# Fitting an antibody to the helices of SdhE

A tryptophan sits on one helix of SdhE, an FAD assembly factor from Gammaproteobacteria. With several leucines it forms an oily patch in a site otherwise rich in charged side chains. Here an antibody Fv is edited against that site, and each step is compared with the incumbent, the best design so far. None of these antibodies has been made or tested: structures and outcomes alike are computed.

Target sequence: MRELDRLLERWLEQGWRASPTDEREAFLRLLDSEDDRLWKWFLGHERSDDPQVDALVQRIRSLPH

Starting design: VH: QVQLVQSGAEVKKPGASVKVSCKASGYTFTIYPFHWVRQAPGQGLEWMGYINSLLDIDKYNEKFRGKATMTSDTSASTAYMELSSLRSDDTAVYYCARGEKYRSGMEYWGQGTTVTVSS VL: DIVMTQSPSTLSASVGDRVTITCKASQDVLSYLAWYQQKPGKAPKLLISDATILQSGVPSRFSGSGSGTEFTLTISSLQPDDFATYFCQQYYSSTRTFGQGTKLEIK

A model of the two together, with the target as the first chain:
């Protein structure tokens, strides 16, 4: 999970403050997800059934460096 | 390991206010909200709201808007809930709770703070 | 608010029984559903999250099923330690709601 921590910390630094309300709500639901499911989503092995969470996962995966 | 320790029991008169604290220990980084949950004597659980000052978010159950004020002191790892204009039907156990990193649900609960409001 | 309705409100059972508790949501909550156990005088304990995921340290006789609007908690073989009150809780909405609870009593 150290790689998940890095990804989420970059989102907090680069995207969170500028996010619209619905994306901020989706981030809270993403944080409430089980670690093995999160891992599958971020590796691209599985997609979330929650469209807003899925969109956020794809956006976080594409963050620079 | 994460622990949530709440302030001690309170006995108050109607019209007074009370501030309950919830101190987290055992984990230094958290982006997870602190939740407050009420349980009146013999009753079920009632979600009051959450707050996270690191993310600059809060949400109140509308039933408690104006009654409860949730705040936090991030440097002390402590969440607070103040109840104002107390009435006898505010008598309850008040819990703080928080999720574990990358886990669903409220994994960690404080021991509860009993607030008794009587004339 | 999303209303969570549990059934039954009280359930009497014997050690060794298979018991089920149902939780119904007033709207689709996907899988954002948790189950808690509470014993008198104690804080709730998280049993199941994401509708079906058993929490660490929770006995395997507990299981959860369902999605959308109807959910079930099952105890496959009731033990003495399982007599308690059980609550479901949705966390799809930022306004969380609990079911009213199911008290599981010894027969």
């Amino acid at each position: 999970m150290r790689e998940l921590d890095r990804l989420l910390e970059r989102w907090l630094e680069q995207g969170w403050r500028a996010s619209p309300t619905d994306e901020r709500e989706a981030f809270l639901r993403l944080l409430d997800s089980e670690d093995d499911r999160l891992w599958k989503w971020f590796l691209g092995h599985e997609r979330s059934d929650d469209p807003q969470v899925d969109a956020l996962v794809q956006r976080i995966r594409s963050l620079p460096h | 390991q994460v622990q949530l320790v709440q302030s001690g029991a309170e006995v108050k008169k109607p019209g007074a206010s009370v501030k309950v604290s919830c101190k987290a220990s055992g984990y230094t980084f958290t982006i997870y909200p602190f939740h407050w949950v009420r349980q009146a004597p013999g009753q079920g659980l009632e979600w009051m709201g959450y707050i996270n000052s690191l993310l600059d978010i809060d949400k109140y159950n509308e039933k408690f808007r104006g009654k409860a004020t949730m705040t936090s002191d991030t440097s002390a790892s402590t969440a607070y809930m103040e109840l104002s204009s107390l009435r006898s039907d505010d008598t309850a156990v008040y819990y703080c709770a928080r999720g574990e990193k990358y886990r669903s649900g409220m994994e960690y609960w404080g021991q509860g703070t009993t607030v008794t409001v009587s004339s | 608010d999303i209303v969570m309705t549990q059934s039954p409100s009280t359930l009497s059972a014997s050690v060794g029984d298979r018991v089920t508790i149902t939780c119904k949501a007033s709207q689709d909550v996907l899988s954002y559903l948790a189950w808690y156990q509470q014993k008198p005088g104690k804080a709730p304990k998280l049993l199941i999250s994401d509708a079906t995921i058993l929490q660490s340290g929770v006995p395997s006789r507990f299981s959860g099923s369902g999605s959308g609007t109807e959910f079930t908690l099952t105890i496959s073989s009731l033990q003495p330690d399982d007599f308690a009150t059980y609550f479901c809780q949705q966390y799809y909405s930022s306004t969380r709601t609990f079911g009213q609870g199911t008290k599981l009593e010894i027969k």

Residues are numbered sequentially along each chain, not by an antibody scheme.

## 1. Light-chain p.Tyr91His and p.Arg96Asn

Predicted binding moves neither up nor down with these CDR-L3 edits, and the incumbent stays. His91 still rests against target Asp32 and adds a hydrogen bond to it, while Asn96 gives up the arginine's salt bridge to the same aspartate. Gain and loss may cancel.

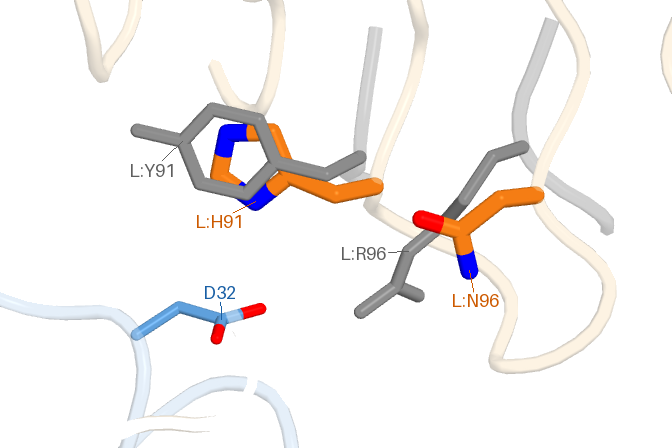
Light-chain p.Tyr91His and p.Arg96Asn beside target Asp32, with old side chains gray, new ones orange and the target blue. Throughout, dashed lines are the polar contacts of just the one model drawn; a bond that most other predictions lack is treated as absent in the text.

## 2. Heavy-chain p.Tyr50Trp and p.Ile57Gln

Given these CDR-H2 edits, the variant is expected to fall far short of the incumbent. Tyr50 and Ile57 both lie against target Leu28, and Ile57 also meets target Trp16. The variant cannot be placed reliably, but polar glutamine plausibly suits this oily patch poorly, and the larger ring at 50 may crowd it.

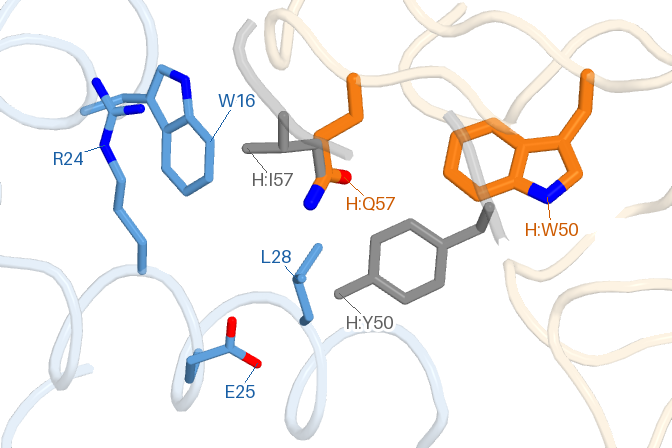
Heavy-chain p.Tyr50Trp and p.Ile57Gln near target Trp16 and Leu28.

## 3. Heavy-chain p.Arg103Glu and light-chain p.Tyr92Arg

The predicted outcome is a steep decline. In the incumbent, Arg103 forms a salt bridge with target Glu34 and Tyr92 leans on target Arg29. The new contacts are uncertain, but each edit could bring like charges together.

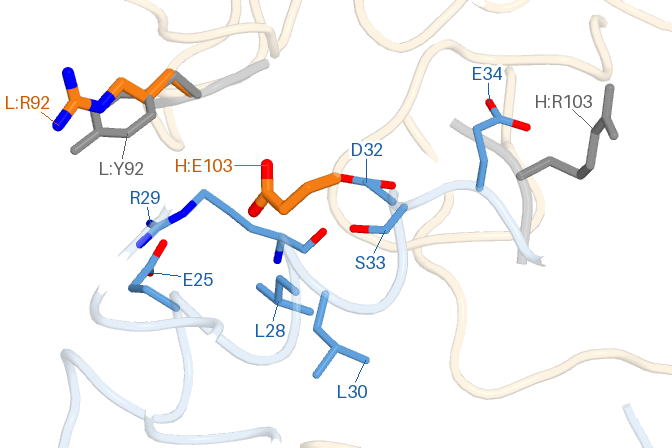
Heavy-chain p.Arg103Glu and light-chain p.Tyr92Arg, overlaid on the incumbent's pose near target Arg29 and Glu34.

## 4. Light-chain p.Tyr92Glu and p.Arg96Tyr

Set against the incumbent, this variant is a much weaker predicted binder, with no dependable placement. It removes both the ring lying on target Arg29 and the charge paired with target Asp32. Step 1 tolerates losing Arg96, so that salt bridge alone seems an incomplete explanation.

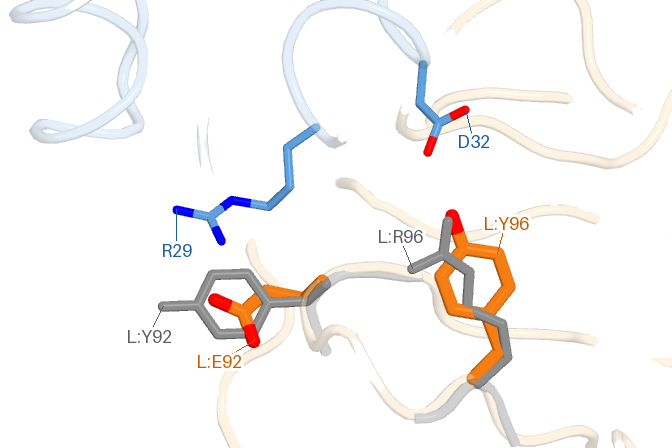
Light-chain p.Tyr92Glu and p.Arg96Tyr, overlaid on the incumbent's pose near target Arg29 and Asp32.

## 5. Heavy-chain p.Ile57Gln and p.Ser104Asp

The modelled hold becomes far looser, and the pose is unresolved. Ser104 in CDR-H3 hydrogen-bonds to target Glu34 and the backbone of target Asp32, so an aspartate here would probably be repelled. Glutamine again replaces the hydrophobic Ile57, and either edit could be responsible.

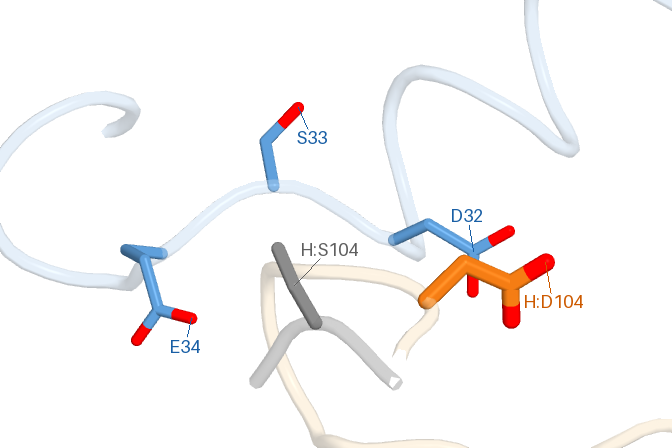
Heavy-chain p.Ser104Asp, overlaid on the incumbent's pose near target Asp32, Ser33 and Glu34.

## 6. Heavy-chain p.Arg103His and light-chain p.Val29Ile

Predicted binding heads sharply downward, with no trustworthy geometry. Histidine is shorter than arginine and mostly neutral, so it is unlikely to preserve the salt bridge to target Glu34. Val29 makes no lasting target contact, though enlarging it could disturb CDR-L1.

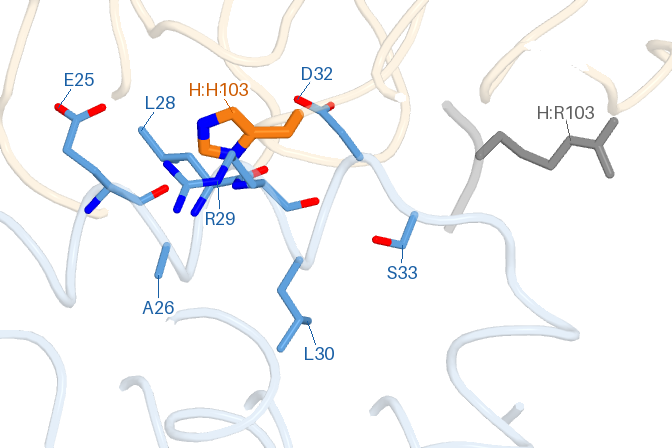
Heavy-chain p.Arg103His, overlaid on the incumbent's pose, with target Leu28, Arg29 and Asp32.

## 7. Heavy-chain p.Tyr32Phe and p.Asp56Leu

This variant is expected to fall short of the incumbent. Tyr32 in CDR-H1 sits against target Leu31, while Asp56 only grazes target Arg17 and Arg24. Leucine may forfeit a loose attraction to those arginines, but the variant's pose is too uncertain to settle the cause.

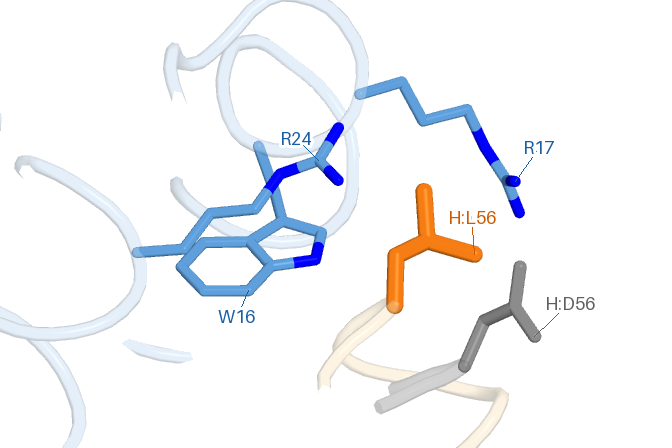
Heavy-chain p.Asp56Leu near target Trp16, Arg17 and Arg24.

## 8. Heavy-chain p.Gly99Lys and light-chain p.Tyr91Arg

The computed outcome is a large improvement, and both edits are carried forward. Gly99 in CDR-H3 has no stable target contact, whereas Lys99 lies along target Leu31 and Asp32 and hydrogen-bonds to the target backbone at Leu31 and Ser33. Arg91 trades the tyrosine's packing on target Asp32 for a glancing approach to it and target Arg29.

Both edits add positive charge near an acidic stretch, which may outweigh the hydrogen bonds lost by heavy-chain Tyr102 and Ser104.

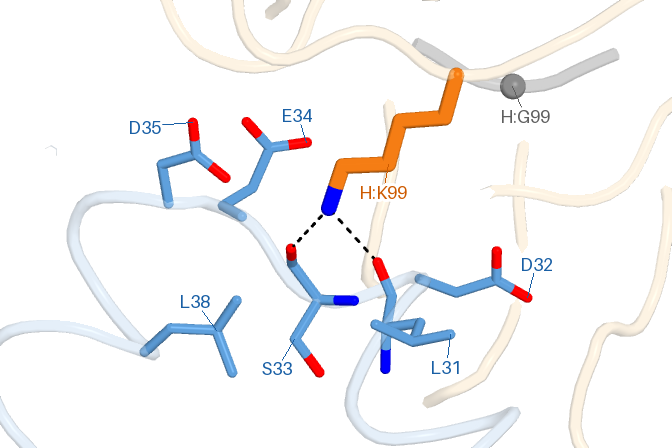
Heavy-chain p.Gly99Lys beside target Leu31, Asp32, Ser33 and Glu34.

## 9. Heavy-chain p.Ile57Phe and p.Lys101Arg

This variant is a stronger predicted binder and becomes the incumbent. Ile57 by now packs only against target Trp16, while the larger Phe57 also reaches target Leu28. Lys101 touches target Asp5 and forms a salt bridge with target Asp35; arginine's broad charged tip bridges to both. Either edit, or both, could supply the gain.

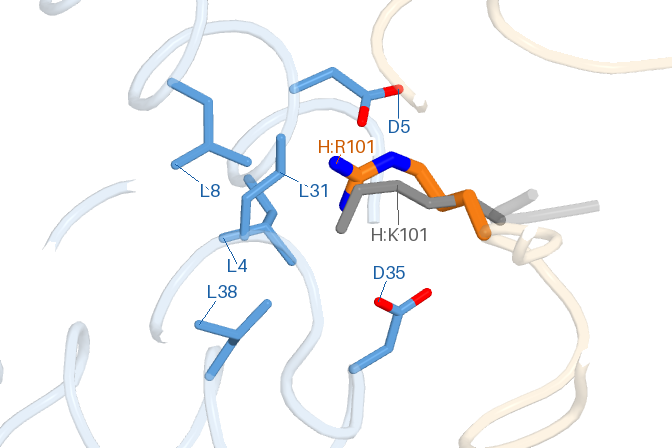
Heavy-chain p.Lys101Arg near target Asp5 and Asp35.

## 10. Heavy-chain p.Ser104Phe and light-chain p.Tyr92His

The predicted hold is looser. Phe104 loses the serine's hydrogen bond to target Glu34 and finds no replacement. His92 merely brushes target Arg29, where tyrosine provides packing and a backbone hydrogen bond. Both losses could matter.

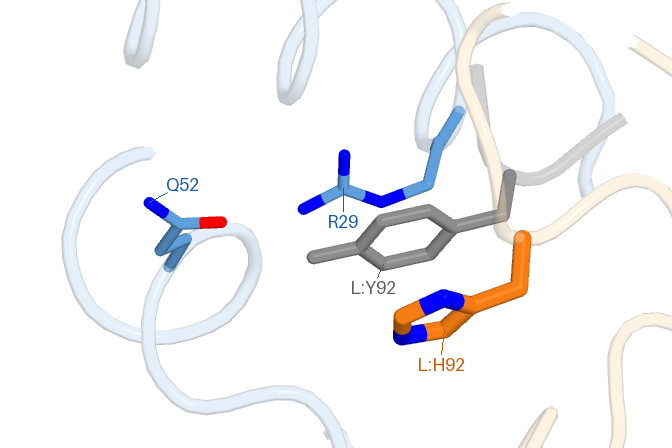
Light-chain p.Tyr92His near target Arg29 and Gln52.

## 11. Heavy-chain p.Arg101Lys and p.Gly105Asn

Computed binding stays about level, so neither edit is kept. Lys101 retains the salt bridge to target Asp5 but only packs against target Asp35. Asn105 hydrogen-bonds to target Glu34, which glycine hardly reaches. That may compensate, or lysine may simply serve about as well as arginine.

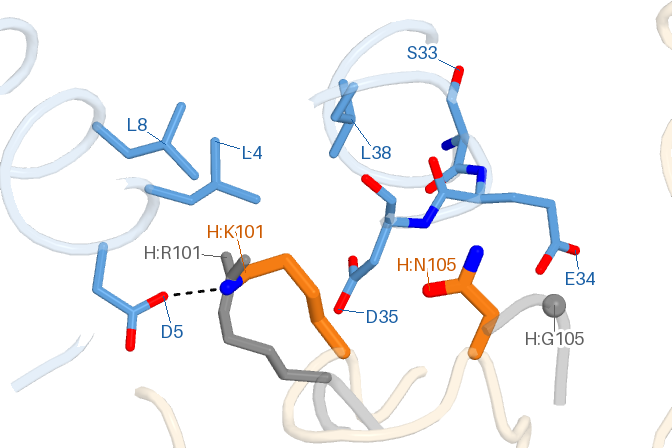
Heavy-chain p.Arg101Lys and p.Gly105Asn near target Asp5, Glu34 and Asp35.

## 12. Light-chain p.Leu30Ile and p.Asp50Tyr

This variant is expected to roughly equal the incumbent, which stays. Ile30 rests on target Asp50 just as leucine does. In CDR-L2, Tyr50 turns a faint contact with target Arg37 into packing and hydrogen-bonds to target Asp49. The contacts do not explain why no gain follows.

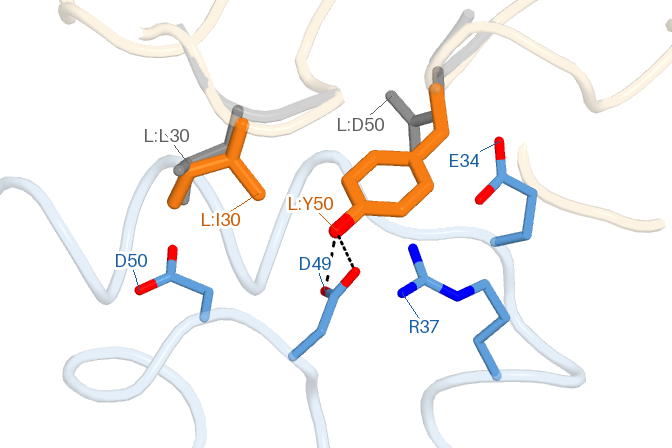
Light-chain p.Leu30Ile and p.Asp50Tyr near target Arg37, Asp49 and Asp50.

## 13. Heavy-chain p.Pro33Tyr and light-chain p.Ser94Asn

The modelled outcome is a large decline. Pro33 scarcely meets target Leu31, whereas Tyr33 contacts target Leu28 and hydrogen-bonds to target Asp32. However, Asn94 loses the serine's hydrogen bonds to target Glu25, and heavy-chain Tyr32 and light-chain Arg91 lose contacts too. Replacing a rigid proline with a bulky ring may unsettle the surrounding loops.

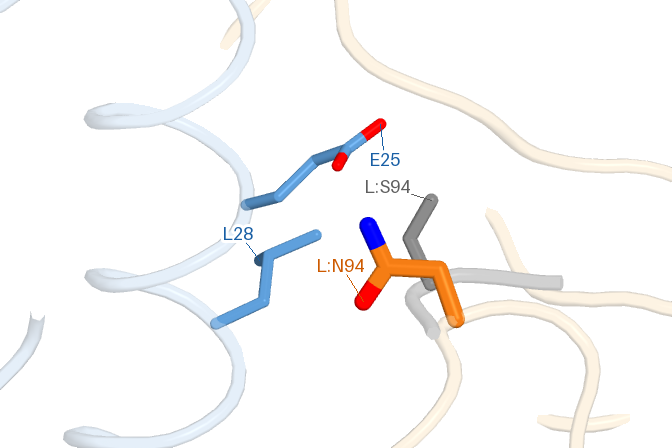
Light-chain p.Ser94Asn near target Glu25 and Leu28.

## 14. Heavy-chain p.Tyr32Lys and light-chain p.Leu30Arg

Against the incumbent, this is a weaker predicted binder. Lys32 swaps packing on target Leu31 for a hydrogen bond to its backbone and a salt bridge with target Asp35. Arg30, like leucine, lies against target Asp50 and forms no salt bridge. The new polar contacts may not repay the loss of hydrophobic surface.

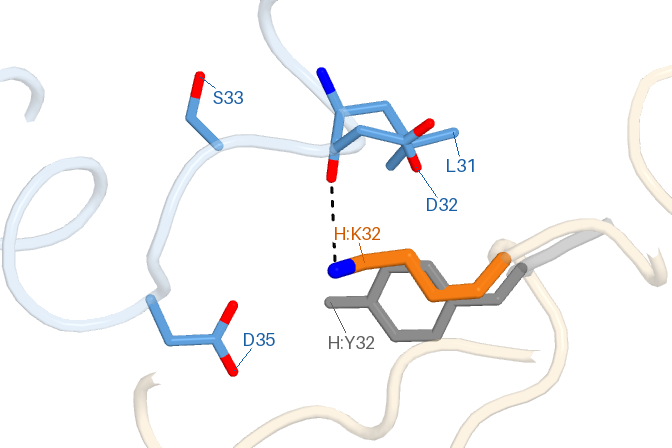
Heavy-chain p.Tyr32Lys near target Leu31 and Asp35.

## 15. Heavy-chain p.Arg101Ser and light-chain p.Ser94Thr

The computed hold is much looser. Ser101 hydrogen-bonds to target Asp5, but the salt bridges to it and target Asp35 are gone. Thr94 keeps a hydroxyl yet only packs against target Glu25, perhaps because its extra methyl spoils the serine's hydrogen-bonding geometry.

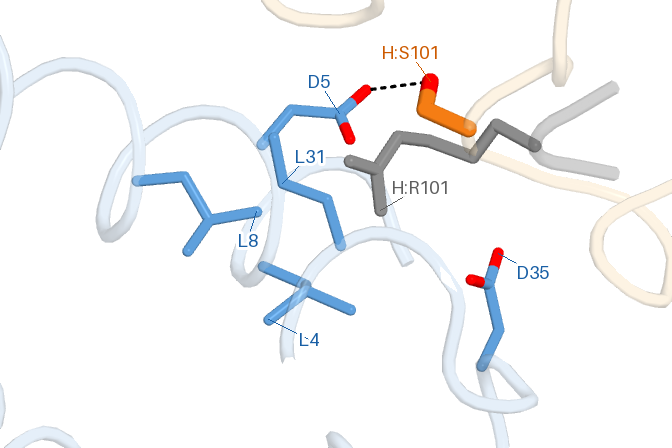
Heavy-chain p.Arg101Ser near target Asp5 and Asp35.

## 16. Heavy-chain p.Arg101Asn and light-chain p.Tyr32Phe

Predicted binding turns steeply downward, and the incumbent stays. Neutral Asn101 gives up the arginine's salt bridges and just skims target Asp35. Phe32 preserves packing against target Arg29 and Asp50 but, lacking a hydroxyl, loses the hydrogen bond to the latter. Either loss could contribute.

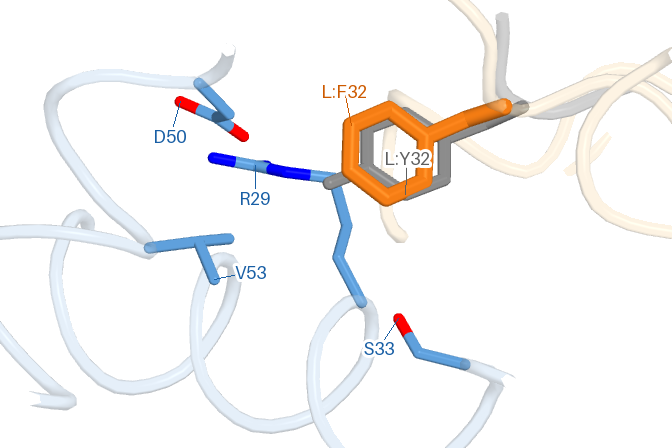
Light-chain p.Tyr32Phe near target Arg29 and Asp50.

## What SdhE wants from a binder

The best design comes from step 9 and carries heavy-chain p.Ile57Phe, p.Gly99Lys and p.Lys101Arg with light-chain p.Tyr91Arg. It is predicted to bind far better than the start, with moderate confidence in the modelled interface.

Final design: VH: QVQLVQSGAEVKKPGASVKVSCKASGYTFTIYPFHWVRQAPGQGLEWMGYINSLLDFDKYNEKFRGKATMTSDTSASTAYMELSSLRSDDTAVYYCARKERYRSGMEYWGQGTTVTVSS VL: DIVMTQSPSTLSASVGDRVTITCKASQDVLSYLAWYQQKPGKAPKLLISDATILQSGVPSRFSGSGSGTEFTLTISSLQPDDFATYFCQQRYSSTRTFGQGTKLEIK

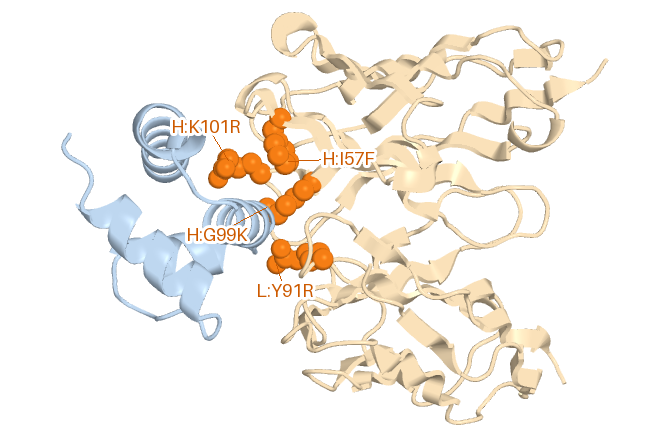
The final complex, with the target pale blue, the binder pale orange and side chains that differ from the start as orange spheres.

Every step pairs edits, so preferences at single positions are inferences. The predictions favor positive charge facing the target's aspartates: heavy-chain Lys99 and light-chain Arg91 and Arg96 around target Asp32, and arginine or lysine at heavy-chain 101 by target Asp5 and Asp35.

They also favor hydrophobic cover for target Trp16, Leu28 and Leu31, supplied by heavy-chain Phe57, Tyr50 and Tyr32. Light-chain Tyr32 and Tyr92 suit target Arg29, with the former also bonding to target Asp50. Small serines at light-chain 94 and heavy-chain 104 suit target Glu25 and Glu34, respectively.

The predictions disfavor variants with a neutral side chain at heavy-chain 101, acids at heavy-chain 103 or 104, glutamine at heavy-chain 57, or larger replacements for those serines. Even on this acidic site, added positive charge appears unhelpful where it displaces hydrophobic packing.